# Shaping a minibinder for ribonuclease P protein component 4

The starting design is a 75-residue helical minibinder with no reliably modelled position on its target, ribonuclease P protein component 4 from Thermoprotei. All structures and outcomes here are computed predictions, not laboratory measurements.

Target sequence: MPKSKLSVLREIARERIILLYKLAVERARKGDHVLARRYVEIMLKISAKARVKPPRYIRRGYCRSCKIPLIPGVTSRVRVRSKGSVTRVVVSCLACGWMRRYVVKT

Starting design: QQQQQQHRKKILRLLRKTFKDYSDAQIIFFLHQFLPDDDDDDEEEIINGMQIYFGDLDEAEIKKAAKEYIEYRKQ

Predicted complex (target, then binder):
């Protein structure tokens, strides 16, 4: 059976989302923050229009405030603190100061 | 508790071998990219994310690390 037109369009959108995030990371590693943010912004517009949820590593991989890709040691700082069965991760955007906290249950 | 700490140490030790040029903070950030969420146990997504962040590594090493991480998450 042929794939539906909508299914094909969603597959193309997912591939574009992944490609754009990869390009954003490459630009951010080279210090081109402007183009890196632009790639993330385009990626997010494609995701919204096609109603395609990006993979988790992408959803958690950019600053929600300034849209820069979060790359530990380059554009972000990651702190890890464990207490008992709970691990707390704090990710800070070095470009704009935004931070996000994750709690990991073990 | 002790069994889960031993498991976590094992997976970090494995990931350090695979990602030896990366800091513990980078590795731990990666683990949190793939930690349980309500839609997220796809091995292929984990492999793709690892390839993007650790793009200079051999695909076979990344696949092995992804499988070990998935087994870590089941516990």
């Amino acid at each position: 059976m042929p794939k539906s037109k909508l299914s094909v369009l969603r597959e193309i959108a997912r591939e574009r989302i992944i490609l754009l995030y990869k390009l954003a990371v490459e630009r951010a590693r080279k210090g081109d923050h402007v183009l890196a943010r632009r790639y993330v912004e385009i990626m997010l517009k494609i995701s919204a229009k096609a109603r395609v949820k990006p993979p988790r590593y992408i959803r958690r991989g950019y600053c929600r405030s300034c849209k820069i890709p979060l790359i530990p040691g380059v554009t972000s700082r990651v702190r890890v603190r464990s207490k008992g069965s709970v691990t707390r991760v704090v990710v800070s955007c070095l470009a704009c100061g935004w931070m996000r906290r994750y709690v990991v249950k073990t | 508790q002790q069994q889960q700490q031993q498991h976590r140490k094992k997976i970090l030790r494995l990931l350090r071998k695979t990602f030896k040029d990366y800091s513990d903070a980078q590795i731990i950030f990666f683990l949190h990219q793939f930690l349980p969420d309500d839609d997220d146990d796809d091995e292929e997504e984990i492999i793709n994310g690892m390839q993007i962040y650790f793009g200079d590594l051999d695909e076979a090493e990344i696949k092995k690390a992804a499988k070990e991480y998935i087994e870590y998450r089941k516990q």

Each step swaps binder residues in the running best, which changes only when the swaps are kept.

## Step 1

Problem: What does Phe34→Leu/Asp40→Leu do? Neither residue, in helix 2 and the following loop respectively, has dependable contacts.

Solution: The ranking is essentially unchanged, and the starting design stays. The added leucines leave the binder's placement uncertain.

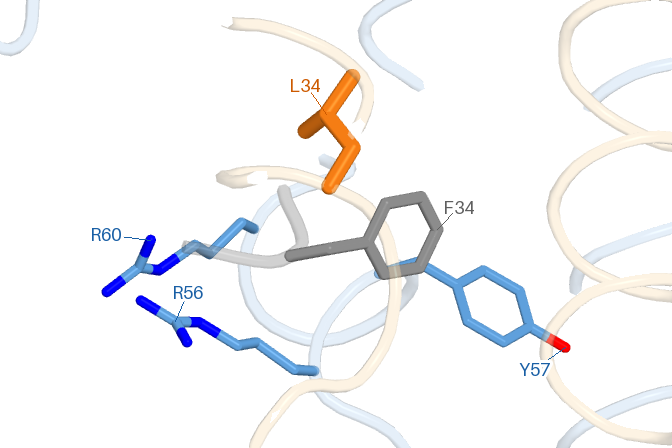
Phe34→Leu near target Arg56, Tyr57 and Arg60, with the old side chain gray, the new orange and target residues blue. In every panel, a dashed line is a polar contact in that particular model; only those that persist from model to model count as bonds in the text.

## Step 2

Problem: How does His32→Tyr/Gln33→Leu fare, at two helix 2 positions without established partners?

Solution: The modelled interface improves greatly, giving a new running best. Tyr32 lies against target Arg56 and hydrogen-bonds with it and with Tyr57's backbone. Leu33 rests on target Tyr57, its backbone bonding to Arg60. Together, the greasier side chains probably provide an anchor.

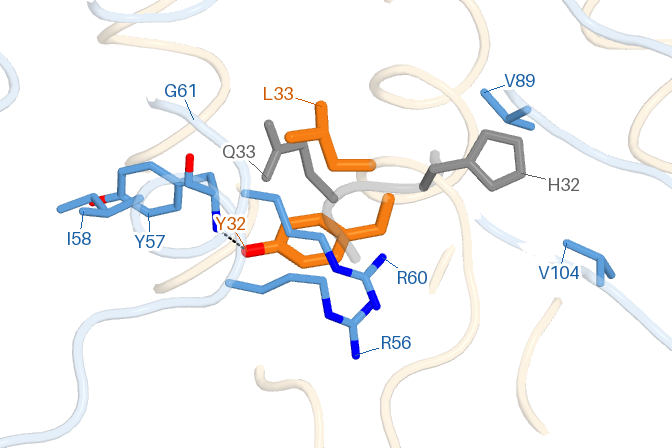
His32→Tyr/Gln33→Leu beside target Arg56, Tyr57 and Arg60.

## Step 3

Problem: What follows from Gln4→Glu/Glu45→Asp/Gly55→Pro? Only Glu45, in helix 3, has steady contacts, touching target Pro55 and Tyr57 and bonding to Arg56's backbone.

Solution: This design ranks better and is kept. The binder shifts: Asp45 forms a salt bridge with target Arg14, the new loop proline meets Arg29, and Glu4 stays unengaged. Binder Ile28 and Phe29 also gain hydrophobic partners, so the benefit may be shared.

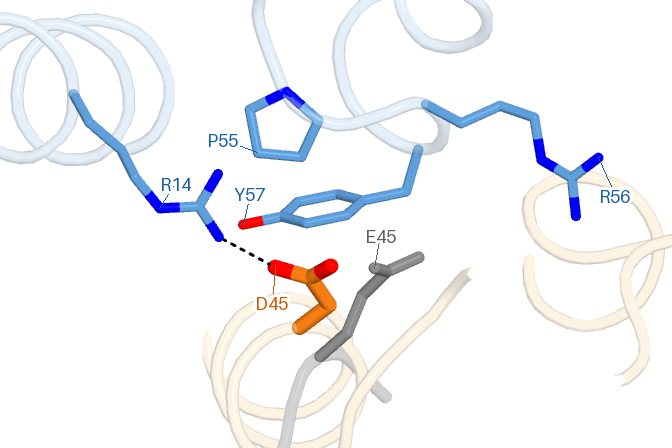
Glu45→Asp with target Arg14, Pro55, Arg56 and Tyr57.

## Step 4

Problem: Leu33 sits against target Tyr57 and Arg60, while loop residue Asp41 pairs with target Arg56. What comes of Leu33→Gln/Asp41→Asn?

Solution: A much weaker binder is expected, so both swaps are dropped. Gln33 keeps those neighbours and bonds to target Arg60's backbone, but neutral Asn41 loses the salt bridge. Lost charge pairing and reduced hydrophobicity could both contribute.

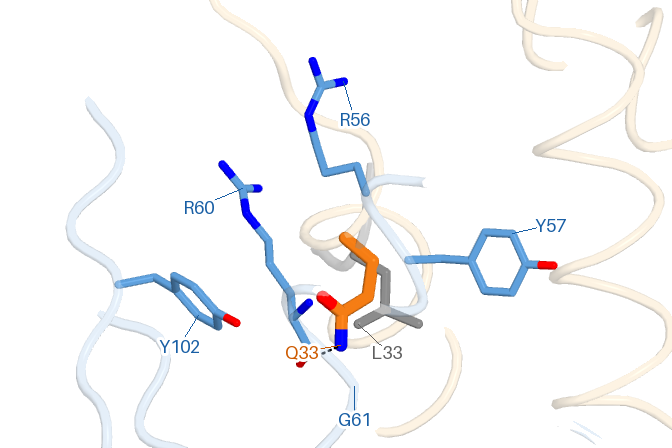
Leu33→Gln among target Arg56, Tyr57 and Arg60.

## Step 5

Problem: In helix 2, Gln26 touches target Pro72 and Ile28 touches Val80. How does Gln26→Lys/Ile28→Glu rank?

Solution: Far worse, and the running best stands. Both partners remain, but binder Ile52 leaves target Lys22 and Tyr57. Setting glutamate against valine is probably costly, and lysine adds positive charge near an already basic target.

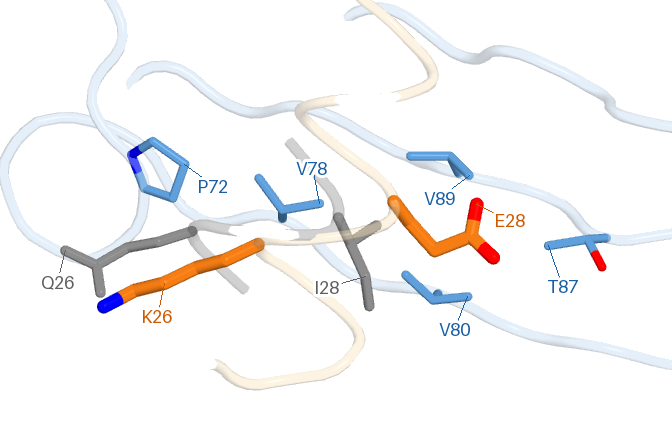
Gln26→Lys/Ile28→Glu by target Pro72 and Val80.

## Step 6

Problem: What about Leu33→Tyr/Asp45→Trp? Both old residues contact target Tyr57; Leu33 also meets Arg60, and Asp45 pairs with Arg14.

Solution: The modelled interface deteriorates sharply, and the pair is discarded. The binder no longer has a dependable placement. The rings may crowd the interface, and tryptophan cannot supply the salt bridge.

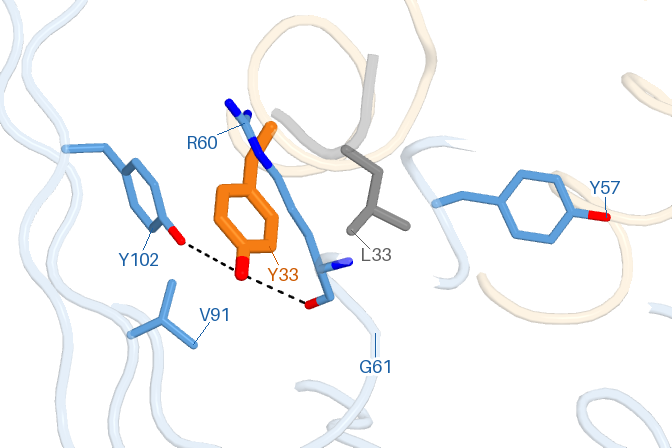
Leu33→Tyr near target Tyr57, Arg60 and Tyr102.

## Step 7

Problem: Gln5, in helix 1, touches target Thr106. Tyr32 rests on target Tyr102, its backbone bonding to Arg60. What does Gln5→Met/Tyr32→His do?

Solution: The model finds this design less likely to bind, and it is set aside. Met5 has no steady partner. His32 keeps the backbone bond but loses target Tyr102, perhaps because its smaller, more polar ring covers less surface.

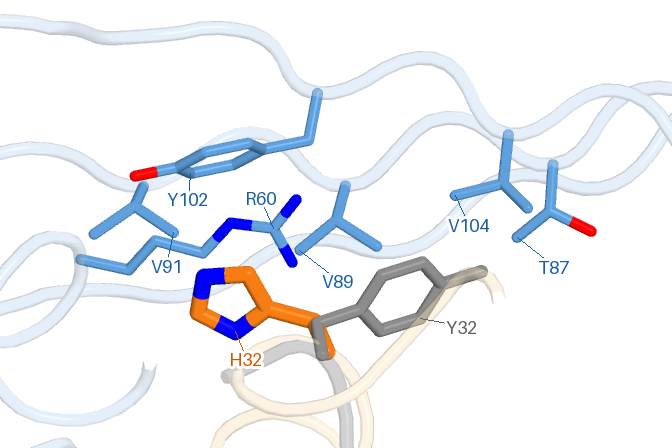
Tyr32→His with target Arg60, Val89 and Tyr102.

## Step 8

Problem: How does Leu35→Ile/Tyr53→Arg compare? The loop's Leu35 bonds through its backbone to target Arg60, while helix 3's Tyr53 lies against and hydrogen-bonds to target Tyr21.

Solution: The pair is predicted to be harmful and is dropped. Ile35 trades its bond for contact with target Val104. Arg53 bonds to target Tyr21, Arg29 and Leu70, yet these links may not repay the lost ring packing.

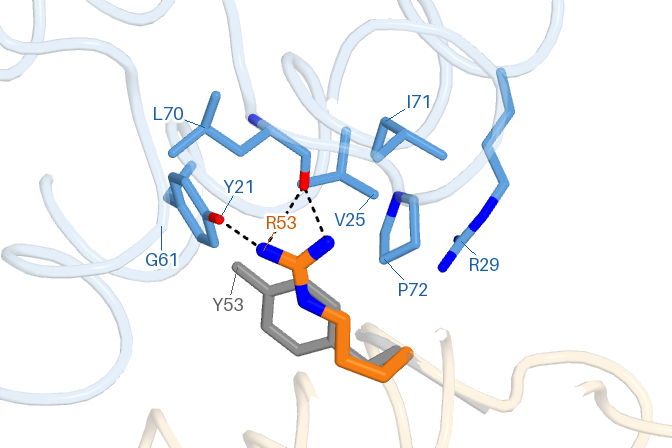
Tyr53→Arg among target Tyr21, Arg29 and Leu70.

## Step 9

Problem: Ala25, in helix 2, grazes target Pro72 and Val78, and Asp45 pairs with target Arg14. What results from Ala25→Val/Asp45→Gln?

Solution: The design ranks worse and is not kept. Val25 meets target Val78, but binder Phe29 loses Leu70, Val78 and Val91 as partners. Gln45 gives up the salt bridge. Either loss could explain the decline.

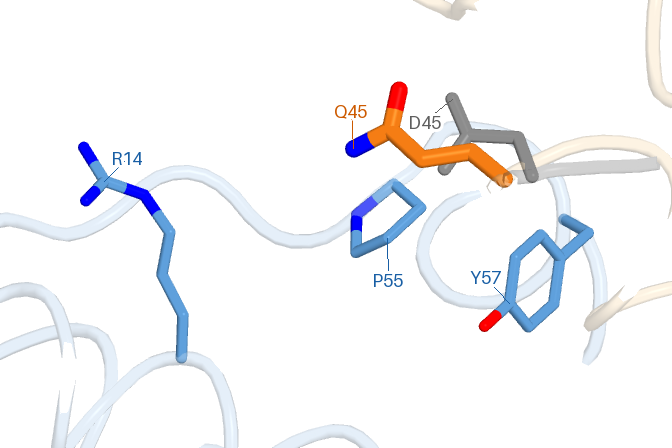
Asp45→Gln near target Arg14, Pro55 and Tyr57.

## Step 10

Problem: What does Ala25→Gln/Gly49→Ala bring? Ala25 only skims target Pro72 and Val78, as helix 3's Gly49 does Tyr57.

Solution: A stronger binder is expected, and it becomes the running best. Gln25 settles against both neighbours and hydrogen-bonds to target Val78's backbone, while Ala49 reaches target Tyr57. Both plausibly fill gaps, and alanine also suits a helix better than glycine.

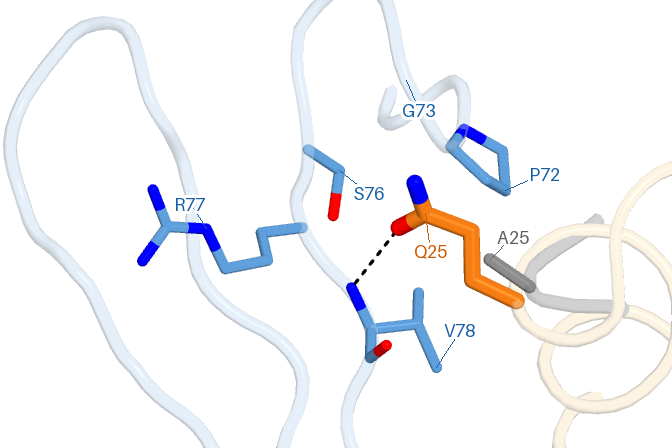
Ala25→Gln beside target Pro72, Arg77 and Val78.

## Step 11

Problem: How does Gln2→Asp/Phe34→Ser/Ile52→Val fare? Gln2 has no steady partner. Phe34 touches target Tyr57 and bonds through its backbone to Arg56; helix 3's Ile52 lies against target Tyr21, Lys22 and Val25.

Solution: The modelled interface deteriorates, so the running best stays. Asp2 remains unengaged, Ser34 still meets target Tyr57, and Val52 keeps its neighbours. These contacts explain little, though smaller side chains may bury less surface.

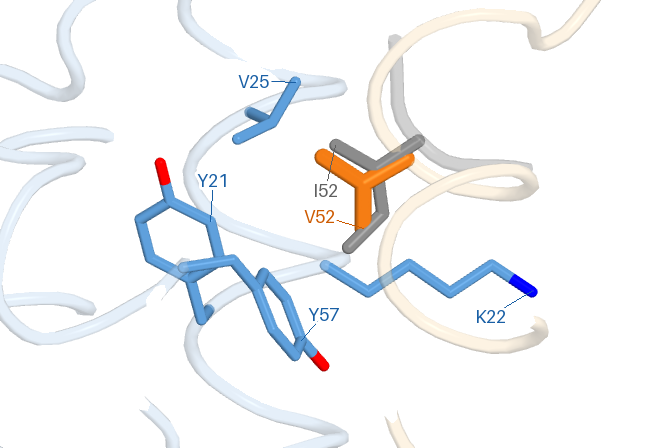
Ile52→Val against target Tyr21, Lys22 and Val25.

## Step 12

Problem: Phe34 and Asp45 both touch target Tyr57, and they bond to Arg56 and Arg14 respectively. What follows from Phe34→Gly/Asp45→Thr?

Solution: By the model, binding becomes much less likely, and the swaps are discarded. Gly34 scarcely reaches the target, and Thr45 keeps target Tyr57 but lacks the salt bridge. Glycine may also loosen helix 2, where Tyr32 loses contacts.

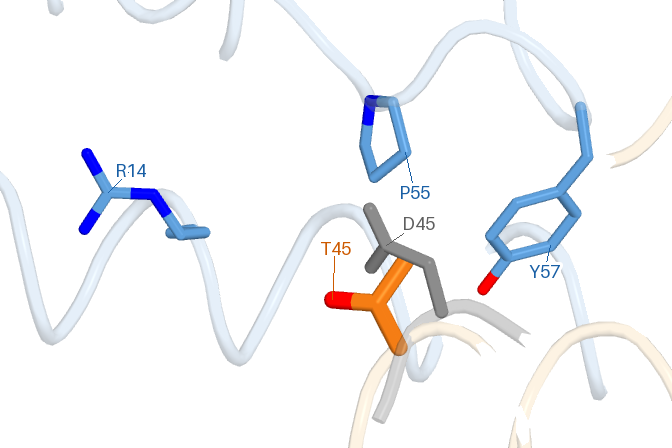
Asp45→Thr with target Arg14, Pro55 and Tyr57.

## Step 13

Problem: What does Phe29→Ile/Tyr32→Gly do to helix 2? Phe29 nestles among target Leu70, Pro72, Val78 and Val91. Tyr32 lies against target Arg60, Val89, Val91 and Tyr102 and hydrogen-bonds to Arg100.

Solution: The pair is predicted to be very harmful and is dropped. The binder shifts, moving Ile29 to target Thr87 and Val104, while Gly32 offers only a backbone bond to Arg56. Removing both rings probably strips away the central anchor.

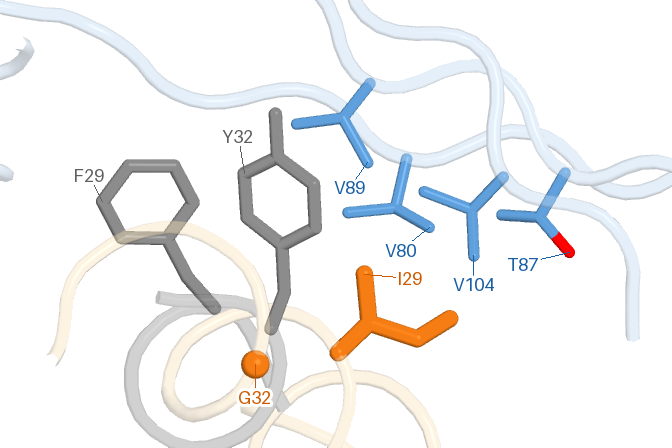
Phe29→Ile/Tyr32→Gly near target Thr87, Val89 and Val104, with the old binder laid onto the new pose.

## Step 14

Problem: Leu33 contacts target Tyr57 and Arg60, and loop residue Asp42 brushes target Arg14. How does Leu33→Phe/Asp42→Glu rank?

Solution: It ranks far worse and is set aside. Phe33 exchanges target Tyr57 for Val91, binder Tyr32 loses target Arg60, and Glu42 finds no steady partner. As in step 6, a ring at 33 may fit poorly.

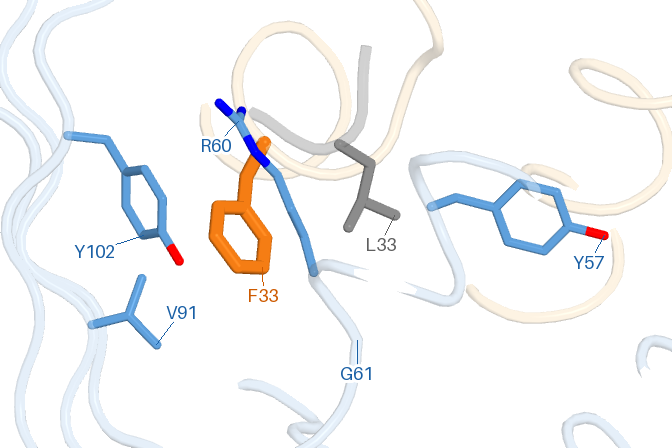
Leu33→Phe among target Tyr57, Arg60 and Val91.

## Step 15

Problem: What comes of Gln5→Met/Phe29→Tyr? Gln5 grazes target Lys105, and Phe29 occupies the target patch of Leu70, Pro72, Val78 and Val91.

Solution: The prediction is a weaker binder, so neither swap is kept. Met5 touches target Lys105 and Thr106. Tyr29 holds the patch and bonds to the backbone of target Arg60 and Leu70, but binder Tyr32 loses its bond to Arg100. Burying a hydroxyl may cost more than it returns.

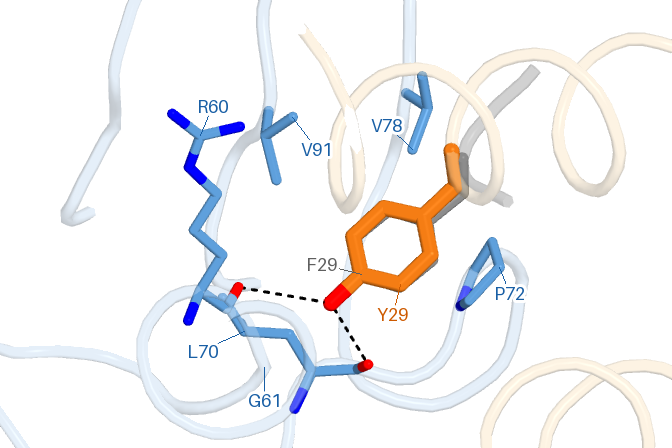
Phe29→Tyr with target Arg60, Leu70, Pro72, Val78 and Val91.

## Step 16

Problem: How does Arg8→Phe/Tyr53→Phe fare? Helix 1's Arg8 touches target Val104 and bonds to Lys105's backbone. Tyr53 rests on target Tyr21 and Pro72, hydrogen-bonding to the former.

Solution: The modelled interface improves, and the swaps are kept. Phe8 sits among target Val80, Val89 and Val104, which probably suit a ring better than a charge. Phe53 retains both neighbours, suggesting that the hydroxyl is dispensable.

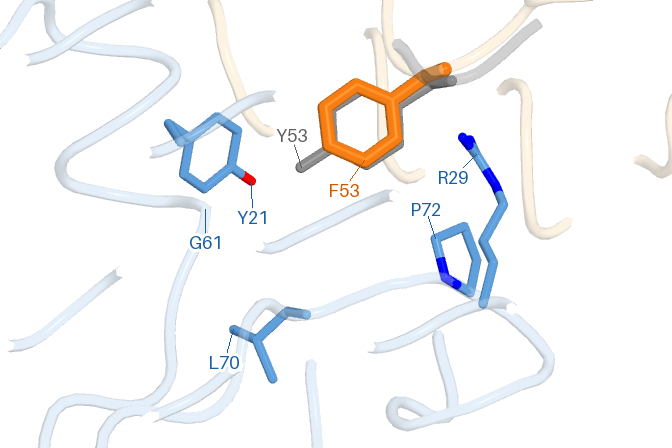
Tyr53→Phe beside target Tyr21 and Pro72.

## What this target wants

The overall best comes from step 16 and carries the swaps of steps 2, 3, 10 and 16. It ranks far better than the start, with a confidently modelled interface.

Final design: QQQEQQHFKKILRLLRKTFKDYSDQQIIFFLYLFLPDDDDDDEEDIINAMQIFFPDLDEAEIKKAAKEYIEYRKQ

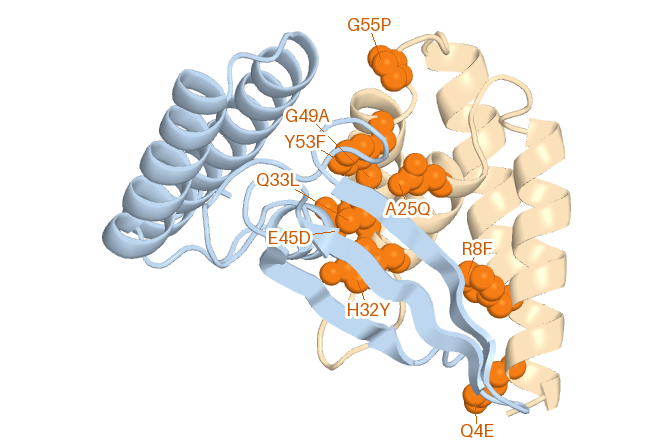
The final complex, with the target pale blue, the binder pale orange and side chains that differ from the start as orange spheres.

Because the swaps come in groups, individual preferences are inferences. The predictions favor hydrophobic cover for the target's strands and nearby loop: binder Phe8 and Ile28 over target Val80 and Val89, and Phe29 among Leu70, Pro72, Val78 and Val91. Binder Tyr32 adds a ring against target Tyr102 and a hydrogen bond to Arg100, while Gln25 bonds to Val78's backbone.

On the target's helices, they favor binder Leu33, Phe34 and Ala49 around Tyr57, and Ile52 and Phe53 against Tyr21. Acidic side chains suit the basic rim, where binder Asp45 pairs with target Arg14 and the loop's Asp37, Asp39 and Asp41 meet Lys53, Arg56, Arg59 and Arg60.

The predictions argue against neutralizing binder positions 41 or 45, putting charges at 28 or 53, placing rings at 33, or shrinking 29, 32, 34 or 52. Extra hydrogen bonds alone do not ensure a better predicted binder.